The target is a plasmid stabilization protein from the Microgenomates group.

Target sequence: MRINYHQTFKKNFRKRITPHENIVKRFEERLELFLNGPKNPILRDHALVGKRINLRAFSMTGDIRVVYFIKGNELYLLDIGTHPQVY

Starting nanobody (both chains are numbered sequentially): QVQLVESGGGLVQAGGSLRLSCAASGLTVSNYTVGWFRQAPGKEREFVAAITWDDSPNYADSVKGRFTISRDNSKNTQYLQMNSLKPEDTAVYYCAALGTYRIRVRGEYDYWGQGTQVTVSS

Predicted complex (target, then binder):
Amino acid sequence: MRINYHQTFKKNFRKRITPHENIVKRFEERLELFLNGPKNPILRDHALVGKRINLRAFSMTGDIRVVYFIKGNELYLLDIGTHPQVY
Amino acid sequence: QVQLVESGGGLVQAGGSLRLSCAASGLTVSNYTVGWFRQAPGKEREFVAAITWDDSPNYADSVKGRFTISRDNSKNTQYLQMNSLKPEDTAVYYCAALGTYRIRVRGEYDYWGQGTQVTVSS
């Protein structure tokens, strides 16, 4: 599965995640789990409701989640942050 | 098939400048952590600089302030501008890329170019 990073995801990753080495490590671990099977319960993967049609989120740690969609064999990472930051 | 092709090496006097290029195919440089390593004769390969996929530049302490990493996404090419070169910068310089989603710049990289020689004379 090919990964595409939206510019919003990159910007917010630098701002919100990169300063915290432990959270950077968690991102790599959780993305690997997701790529091996998105139904792993620790991910708490779920569809987003409302105007965000076909968007999903999975959990990293605490309140931090990754917003994404899949099209074909490509994973699009759209945003990352806490619940109020990404919703 | 991923390929990384370095160019721009050569002989330069101390205090001079060179610009290395890494042209990529089979990967998109903006979606990968892509960087530079170097290896002098009789020494271990060492990290020089990288841009992580989140667009953050990273430098070894020995090159900070003298080297600048950049990229041109339209050419799928990454550059290393080397200024104020010293004889200690003499090495074969390798372009390298991490696998997808990996962002930590230390450790073993997954894709490697063949290298370009940089020689800095005193």

All structures and binding outcomes here come from computation, and none has been measured.

## Round 1

Is the binder with N31→R and R104→N predicted to be weaker or stronger than the starting design?

Result: Much weaker, in the model. Originally, N31 in CDR1 rests against target Y5 on a strand, while R104 in CDR3 forms a salt bridge with target E28 on a helix. Arginine adds bulk at 31, and asparagine removes the charge at 104. The variant has no reliable pose, so either swap could be responsible. The starting design remains the parent sequence.

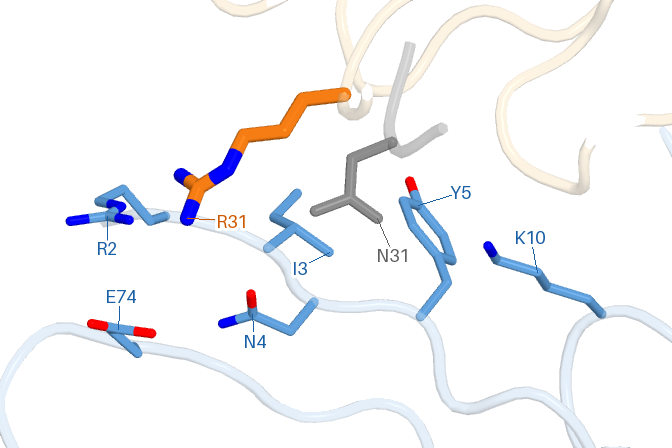
N31→R near target N4, Y5 and K10, with the old side chain gray, the new one orange and target residues blue. Dashes in these pictures mark polar contacts in a single prediction; the text goes by what most predictions agree on, which may be fewer bonds.

## Round 2

Is D55→Q with Y101→F an upgrade over the parent sequence?

Result: No, it's a large predicted downgrade. D55 in CDR2 forms salt bridges with target K10 and R14, which neutral glutamine cannot do. Y101 in CDR3 lies against target I3, E28, L31, E32 and L35, and phenylalanine retains its ring. Lost charge pairing is a plausible cause, though the variant's placement is too uncertain to confirm it. Neither swap is kept.

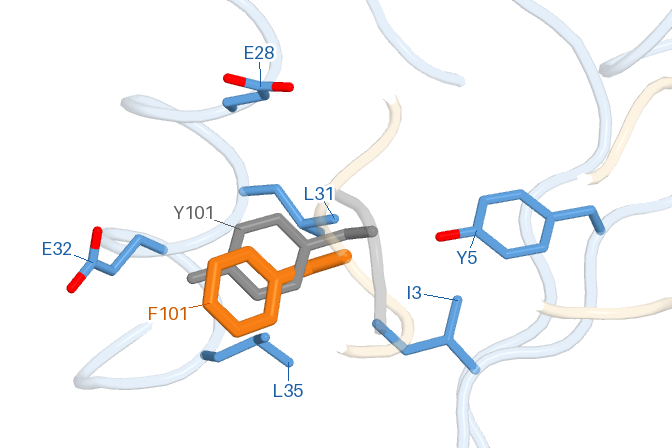
Y101→F beside target I3, L31, E32 and L35.

## Round 3

Are D55→G, Y101→L and R102→N together harmful or helpful?

Result: Very harmful to predicted binding. Glycine removes the acid facing target K10 and R14, and leucine offers target L31 and L35 less surface than a ring. R102 in CDR3 only grazes target E28 in the parent sequence. No dependable pose emerges to separate these effects, and all three swaps are dropped.

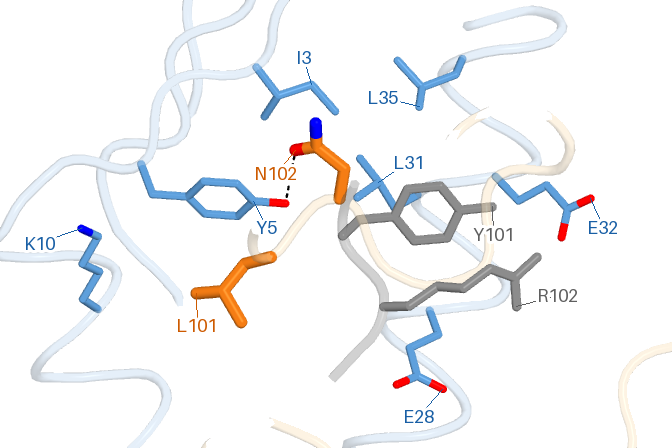
Y101→L and R102→N with target I3, E28, L31 and L35.

## Round 4

What do N31→Y, D55→Y and R102→D do to binding?

Result: They are predicted to weaken it greatly. The model cannot settle on a pose, so the explanation is tentative. A bulky ring replaces the small amide beside target Y5, binder position 55 again loses its charge, and the new acid at 102 may repel target E28. The parent sequence stands.

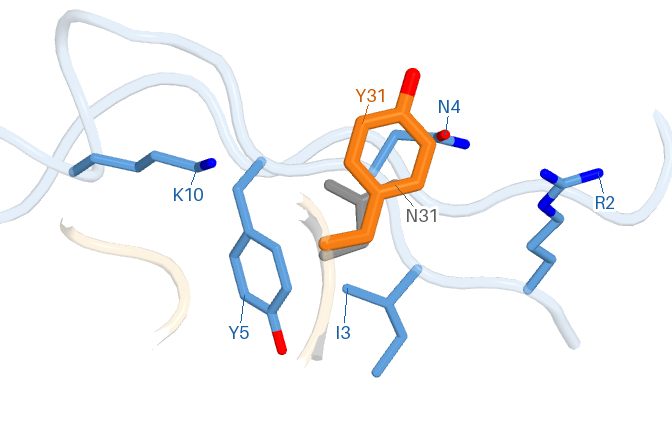
N31→Y, with the variant laid onto the earlier pose, near target N4, Y5 and K10.

## Round 5

Is the variant with D55→N and I103→L predicted to be the better binder?

Result: No, it's predicted worse. Asparagine has nearly the shape of D55 but lacks the charge that pairs with target K10 and R14. I103 in CDR3 touches target F13 and hydrogen-bonds through its backbone to target E28, a bond leucine could also make. Charge loss seems the likelier cost, but the pose is uncertain. Both swaps are discarded.

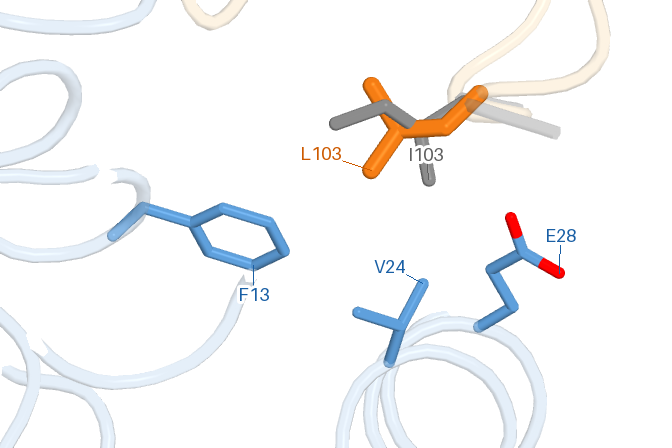
I103→L beside target F13, V24 and E28.

## Round 6

Weaker or stronger: the binder with Y32→S, D54→Y and V105→L?

Result: Stronger, as predicted by the model. D54 in CDR2 touches target F13 and R14 and hydrogen-bonds to T18 in a target loop. Y54 gives up the T18 bond but spreads across target K10, F13, R14 and T18, keeping its backbone bond to R14. A ring plausibly suits this patch because lysine and arginine have long hydrocarbon stems beneath their charges.

Binder positions 32 and 105 make no steady contact before or after, though indirect effects remain possible. Binder I103 now also leans on target E28, while R104 loses its salt bridge there, so that pairing appears dispensable. All three swaps enter the parent sequence.

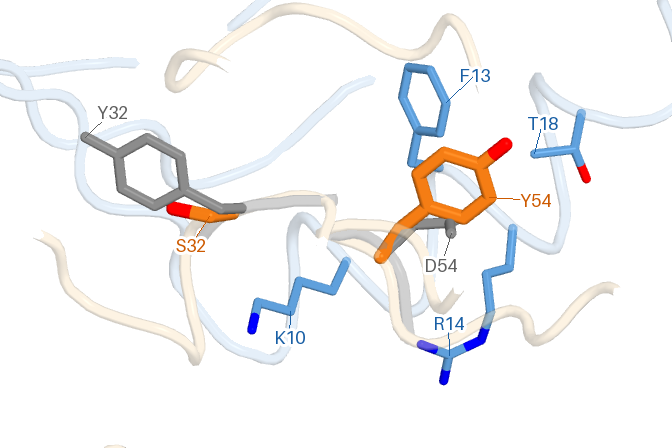
D54→Y and Y32→S with target K10, F13, R14 and T18.

## Round 7

Is the combination N31→T, Y54→F and D55→E an upgrade?

Result: No, it's a steep predicted downgrade. In the current parent sequence, N31 hydrogen-bonds to target N4 and the backbone of target Y5, and D55 pairs with target R14. Threonine shortens the reach at 31, phenylalanine removes the hydroxyl at 54, and glutamate extends the acid at 55. These modest changes leave no trustworthy pose, hinting that exact geometry matters. None is kept.

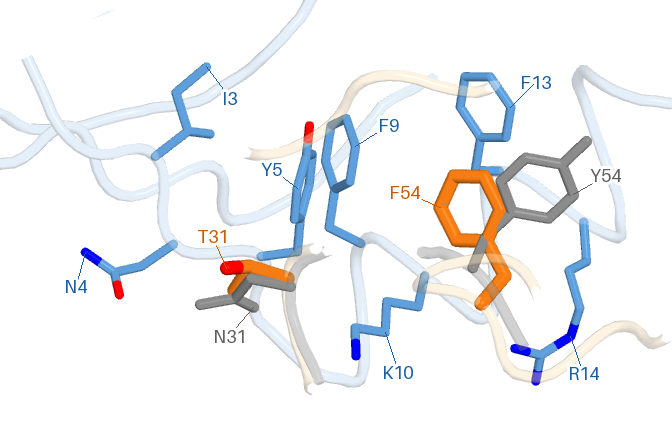
Y54→F and N31→T, with the variant laid onto the earlier pose, near target Y5, K10, F13 and R14.

## Round 8

Are S30→M, N31→K and W53→F harmful or helpful?

Result: Very harmful, the model suggests. W53 in CDR2 nestles among target Y5, F9, F13 and F27, whereas the smaller F53 reaches only Y5. In CDR1, K31 keeps the bond to target N4 but loses Y5, and M30 merely brushes target K10. The backbone bonds from binder positions 30 and 53 to K10 both disappear. Tryptophan's broad double ring probably fills the aromatic cluster better, although all three sites lose contact. The swaps are dropped.

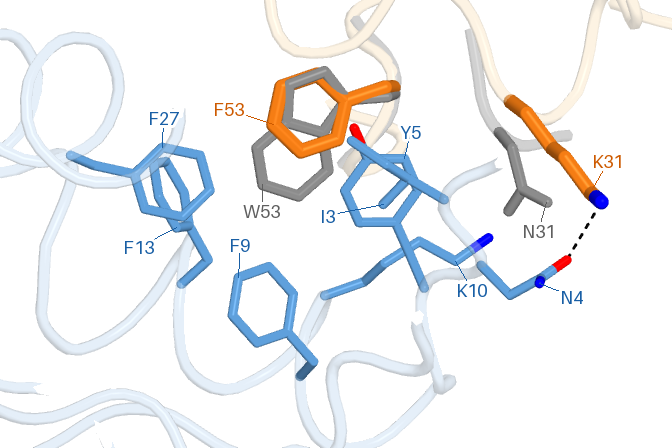
W53→F and N31→K with target N4, Y5, F9, F13 and F27.

## Round 9

What do N31→M, W53→H and Y101→V do to binding?

Result: They sharply weaken predicted binding, and the variant cannot be placed with confidence. Methionine lacks the amide that bonds to the target strand. Histidine is smaller and more polar than the tryptophan in the target's aromatic cluster, and valine may be too short to cover target L31 and L35. The parent sequence is unchanged.

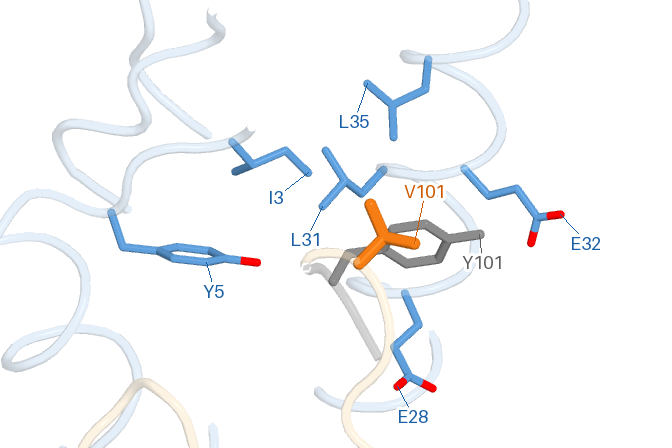
Y101→V, with the variant laid onto the earlier pose, near target I3, L31, E32 and L35.

## Round 10

Is the variant with N31→F, W53→Y and R102→H predicted to bind better?

Result: No, it's predicted far worse. F31 cannot make asparagine's side-chain hydrogen bonds, and Y53 offers a single ring to target Y5, F9, F13 and F27. H102 replaces an arginine that only skims target E28. The first two swaps disturb more of the interface and seem likelier causes, but no reliable pose supports that inference. None carries forward.

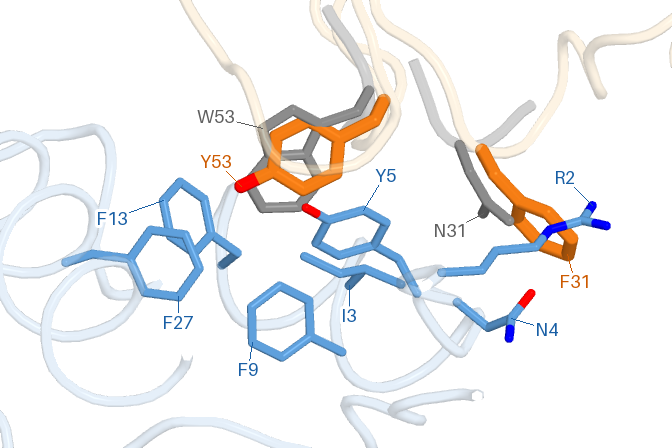
W53→Y and N31→F with target Y5, F9, F13 and F27.

## Round 11

Weaker or stronger: the binder with N31→V and Y54→I?

Result: Much weaker by prediction, with no convincing pose. Valine cannot reproduce the bonds from N31 to target N4 and Y5. Isoleucine is hydrophobic but lacks the flat face that Y54 lays across target K10, F13 and R14. Either loss could matter, and both swaps are set aside.

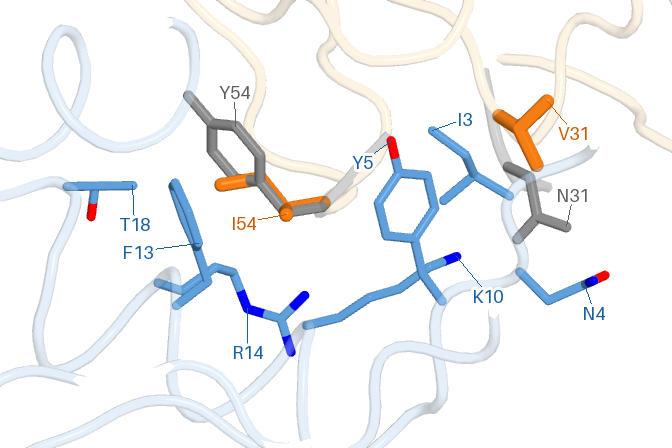
Y54→I and N31→V near target N4, Y5, F13 and R14.

## Round 12

Is Y54→H with D55→Q and Y101→F an upgrade?

Result: No, it's a predicted downgrade. H54 touches target F13 and hydrogen-bonds to target T18 but leaves K10 and R14. Q55 trades the salt bridge to target R14 for a glancing contact with T18. F101 retains target L31, E32 and L35 while losing I3.

Nearby, binder N31 and W53 find new contacts with target K10, but W53 shifts its backbone bond from K10 to R14 and loses target F27. A poorer CDR2 fit may explain the decline. The parent sequence stays.

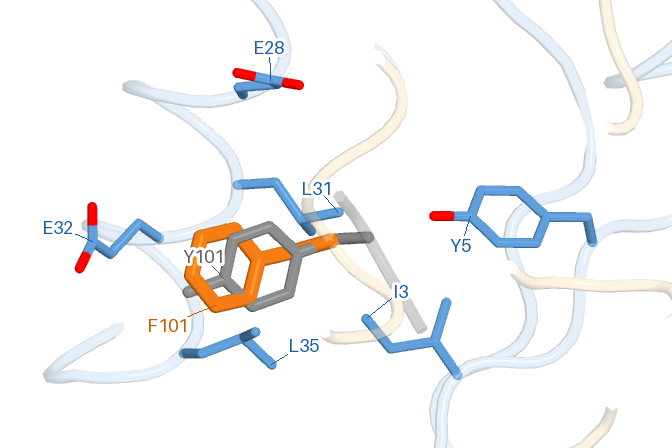
Y101→F with target I3, L31, E32 and L35.

## Round 13

Are T28→S, T100→S and Y101→E harmful or helpful?

Result: Harmful, apparently, as predicted binding falls. The binder also adopts a different pose. In CDR1, position 28 loses its faint contact with target R2. In CDR3, T100 touches target I3 and bonds through its backbone to target Y5, whereas S100 bonds to R2. E101 leaves the patch around target L31 and L35 for Y5. An acid probably fits poorly among leucines flanked by glutamates. These swaps are not kept.

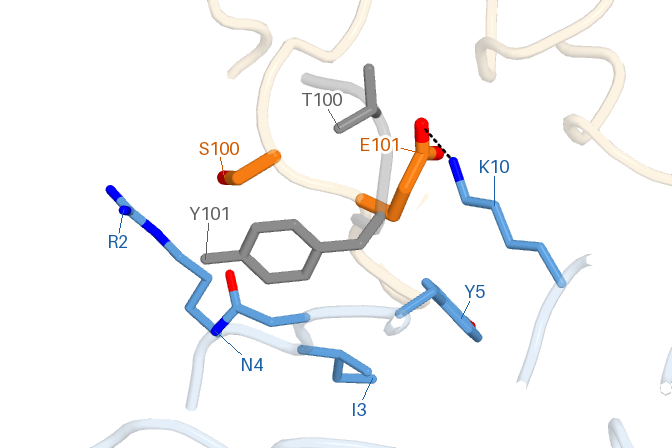
Y101→E and T100→S, with the old binder laid onto the new pose, near target R2, I3 and Y5.

## Round 14

What do N31→L and Y54→T do to binding?

Result: They weaken it greatly in the prediction. Leucine resembles asparagine in size but has no polar tip for target N4 and Y5. Threonine is probably too small to span the target from K10 to T18 as Y54 does. With the pose unresolved, neither effect can be isolated. Both swaps are dropped.

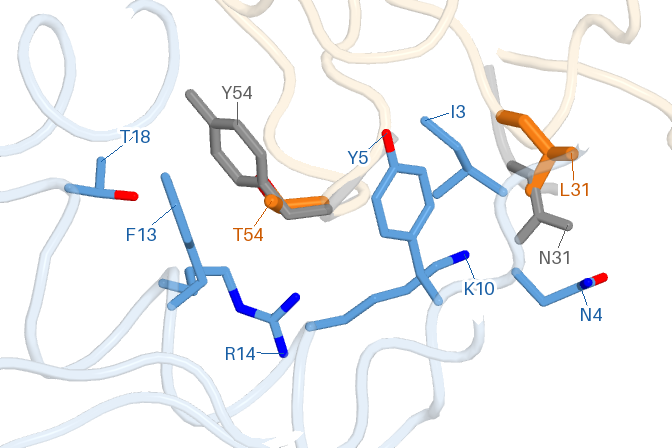
Y54→T and N31→L near target N4, Y5, K10 and T18.

## Round 15

Is the variant with W53→M, D55→S and Y101→K predicted to be the better binder?

Result: No, it's predicted far worse, and its placement is uncertain. Flexible methionine replaces the rigid ring system in the target's aromatic cluster, and serine cannot form a salt bridge with target R14. Lysine at 101 could in principle pair with target E32, but it sacrifices the ring against target L31 and L35. The parent sequence holds.

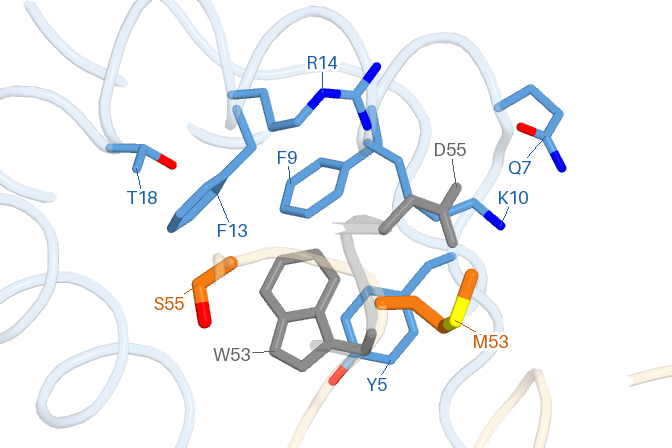
W53→M and D55→S with target Y5, F9, K10, F13 and R14.

## Round 16

Weaker or stronger: the binder with Y54→A, T100→R and Y101→Q?

Result: Much weaker, according to the model. A54 keeps the backbone bond to target R14 but none of tyrosine's packing. R100 bonds to target N4 and the backbone of I3, yet brings its positive charge close to target R2. Q101 abandons the leucine patch for target M1.

Binder N31 gains a bond to the I3 backbone, and I103 gains target F27 while losing its bond to target E28. The new contacts seem unable to make up for the lost ring packing. None of the swaps is retained.

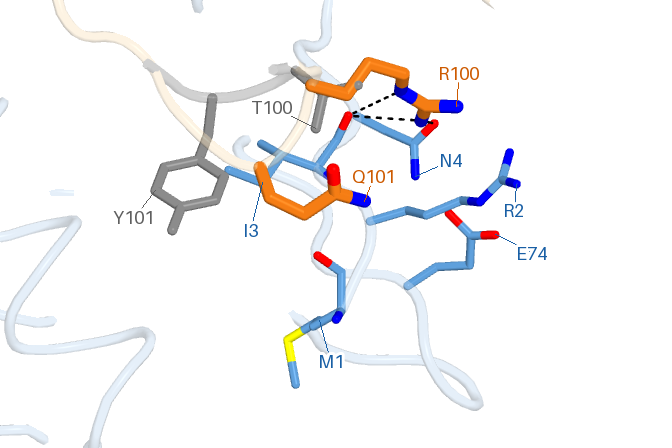
Y101→Q and T100→R, with the old binder laid onto the new pose, near target M1, R2, I3 and N4.

## Round 17

Is the combination N31→M, Y54→L and Y101→V an upgrade?

Result: No, it's a large predicted downgrade. All three replacements are hydrophobic, but they remove the amide facing the target strand and the rings facing target F13 and L31. The model finds no credible pose, suggesting that hydrophobicity cannot substitute for shape and hydrogen bonding here. The parent sequence is unchanged.

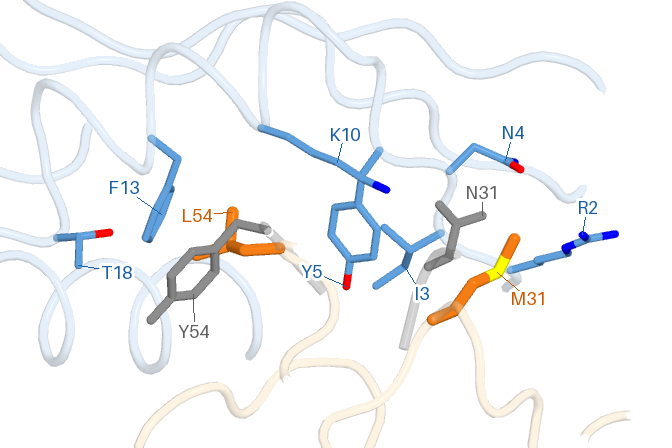
Y54→L and N31→M with target N4, Y5, K10 and F13.

## Round 18

Are S30→A, Y101→F and I103→L harmful or helpful?

Result: Helpful, apparently, as predicted binding improves. A30 keeps the bond to target K10, which comes from the binder's backbone. F101 retains target I3, L31, E32 and L35 and adds E28, so tyrosine's hydroxyl seems unnecessary. L103 loses target F13 but keeps its packing and backbone bond with E28.

The contacts do not show which swap brings the gain. Y101→F and I103→L previously appear only in variants that also replace D55, suggesting that losing this aspartate contributes to those setbacks. All three swaps join the parent sequence.

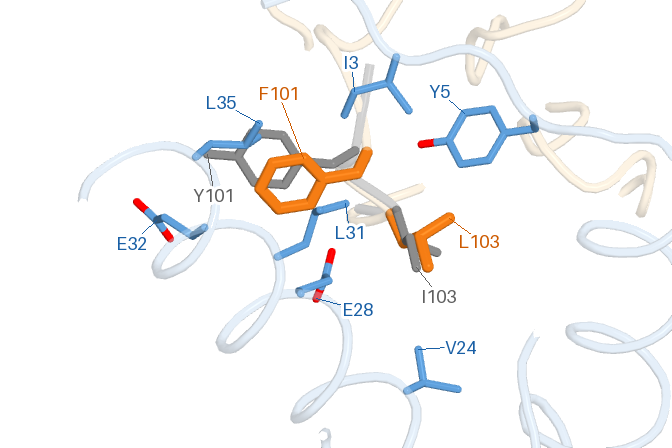
Y101→F and I103→L with target I3, E28, L31, E32 and L35.

## Round 19

What do A30→S and G99→L do to binding?

Result: They strengthen predicted binding. The restored S30 makes the same backbone bond to target K10, and position 99 in CDR3 has no steady target contact as either residue. Elsewhere, binder N31 trades its bond to target N4 for one to the backbone of I3. D55 settles against target K10 and R102 against target E28, while W53 loses its backbone bond to K10. Leucine may restrict the loop's flexibility, but the contacts do not establish a cause. Both swaps are kept.

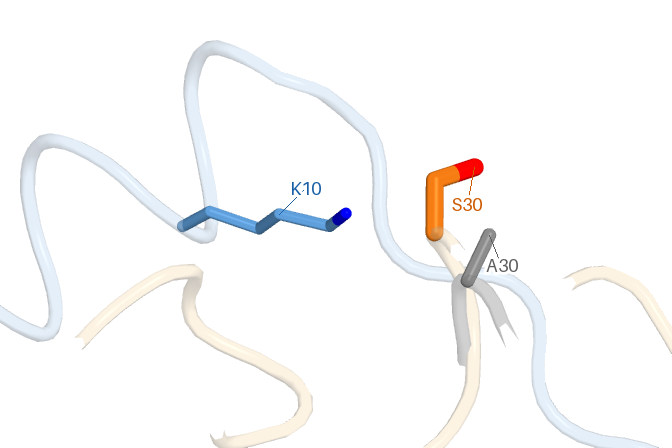
A30→S beside target K10.

## What this target wants

The design from round 19 is the best overall, with a confidently modelled interface and far better predicted binding than the start. It carries Y32→S, D54→Y, G99→L, Y101→F, I103→L and V105→L.

Final sequence: QVQLVESGGGLVQAGGSLRLSCAASGLTVSNSTVGWFRQAPGKEREFVAAITWYDSPNYADSVKGRFTISRDNSKNTQYLQMNSLKPEDTAVYYCAALLTFRLRLRGEYDYWGQGTQVTVSS

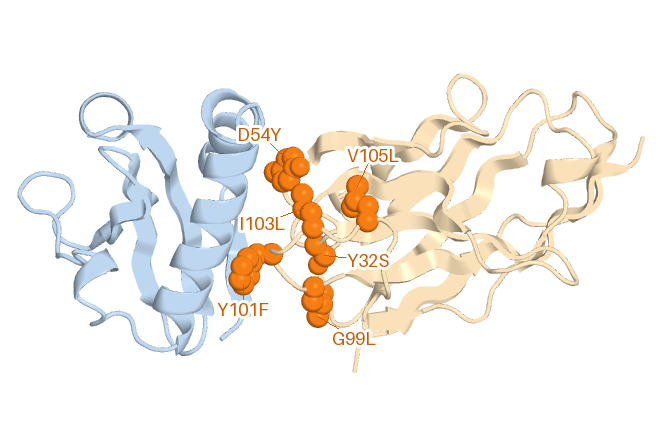
The whole final complex, with the target pale blue, the binder pale orange and side chains that differ from the start as orange spheres.

Every round combines swaps, so individual preferences are inferences. The predictions favor large rings at three binder positions: W53 among target Y5, F9, F13 and F27; Y54 across target K10, F13, R14 and T18; and F101 against target E28, L31, E32 and L35.

Around these, they favor binder D55 pairing with target K10 and R14, and N31 bonding to the target backbone at I3 and Y5. Binder T28 adds a hydrogen bond to target R2, and R102 a salt bridge with target E32. Binder positions 30 and 103 bond through their backbones and tolerate serine or alanine, and isoleucine or leucine, respectively.

The predictions argue against replacing binder N31, W53 or D55, even conservatively, since every variant that does so fares worse. They likewise disfavor trading away Y54 or putting a nonaromatic side chain at 101.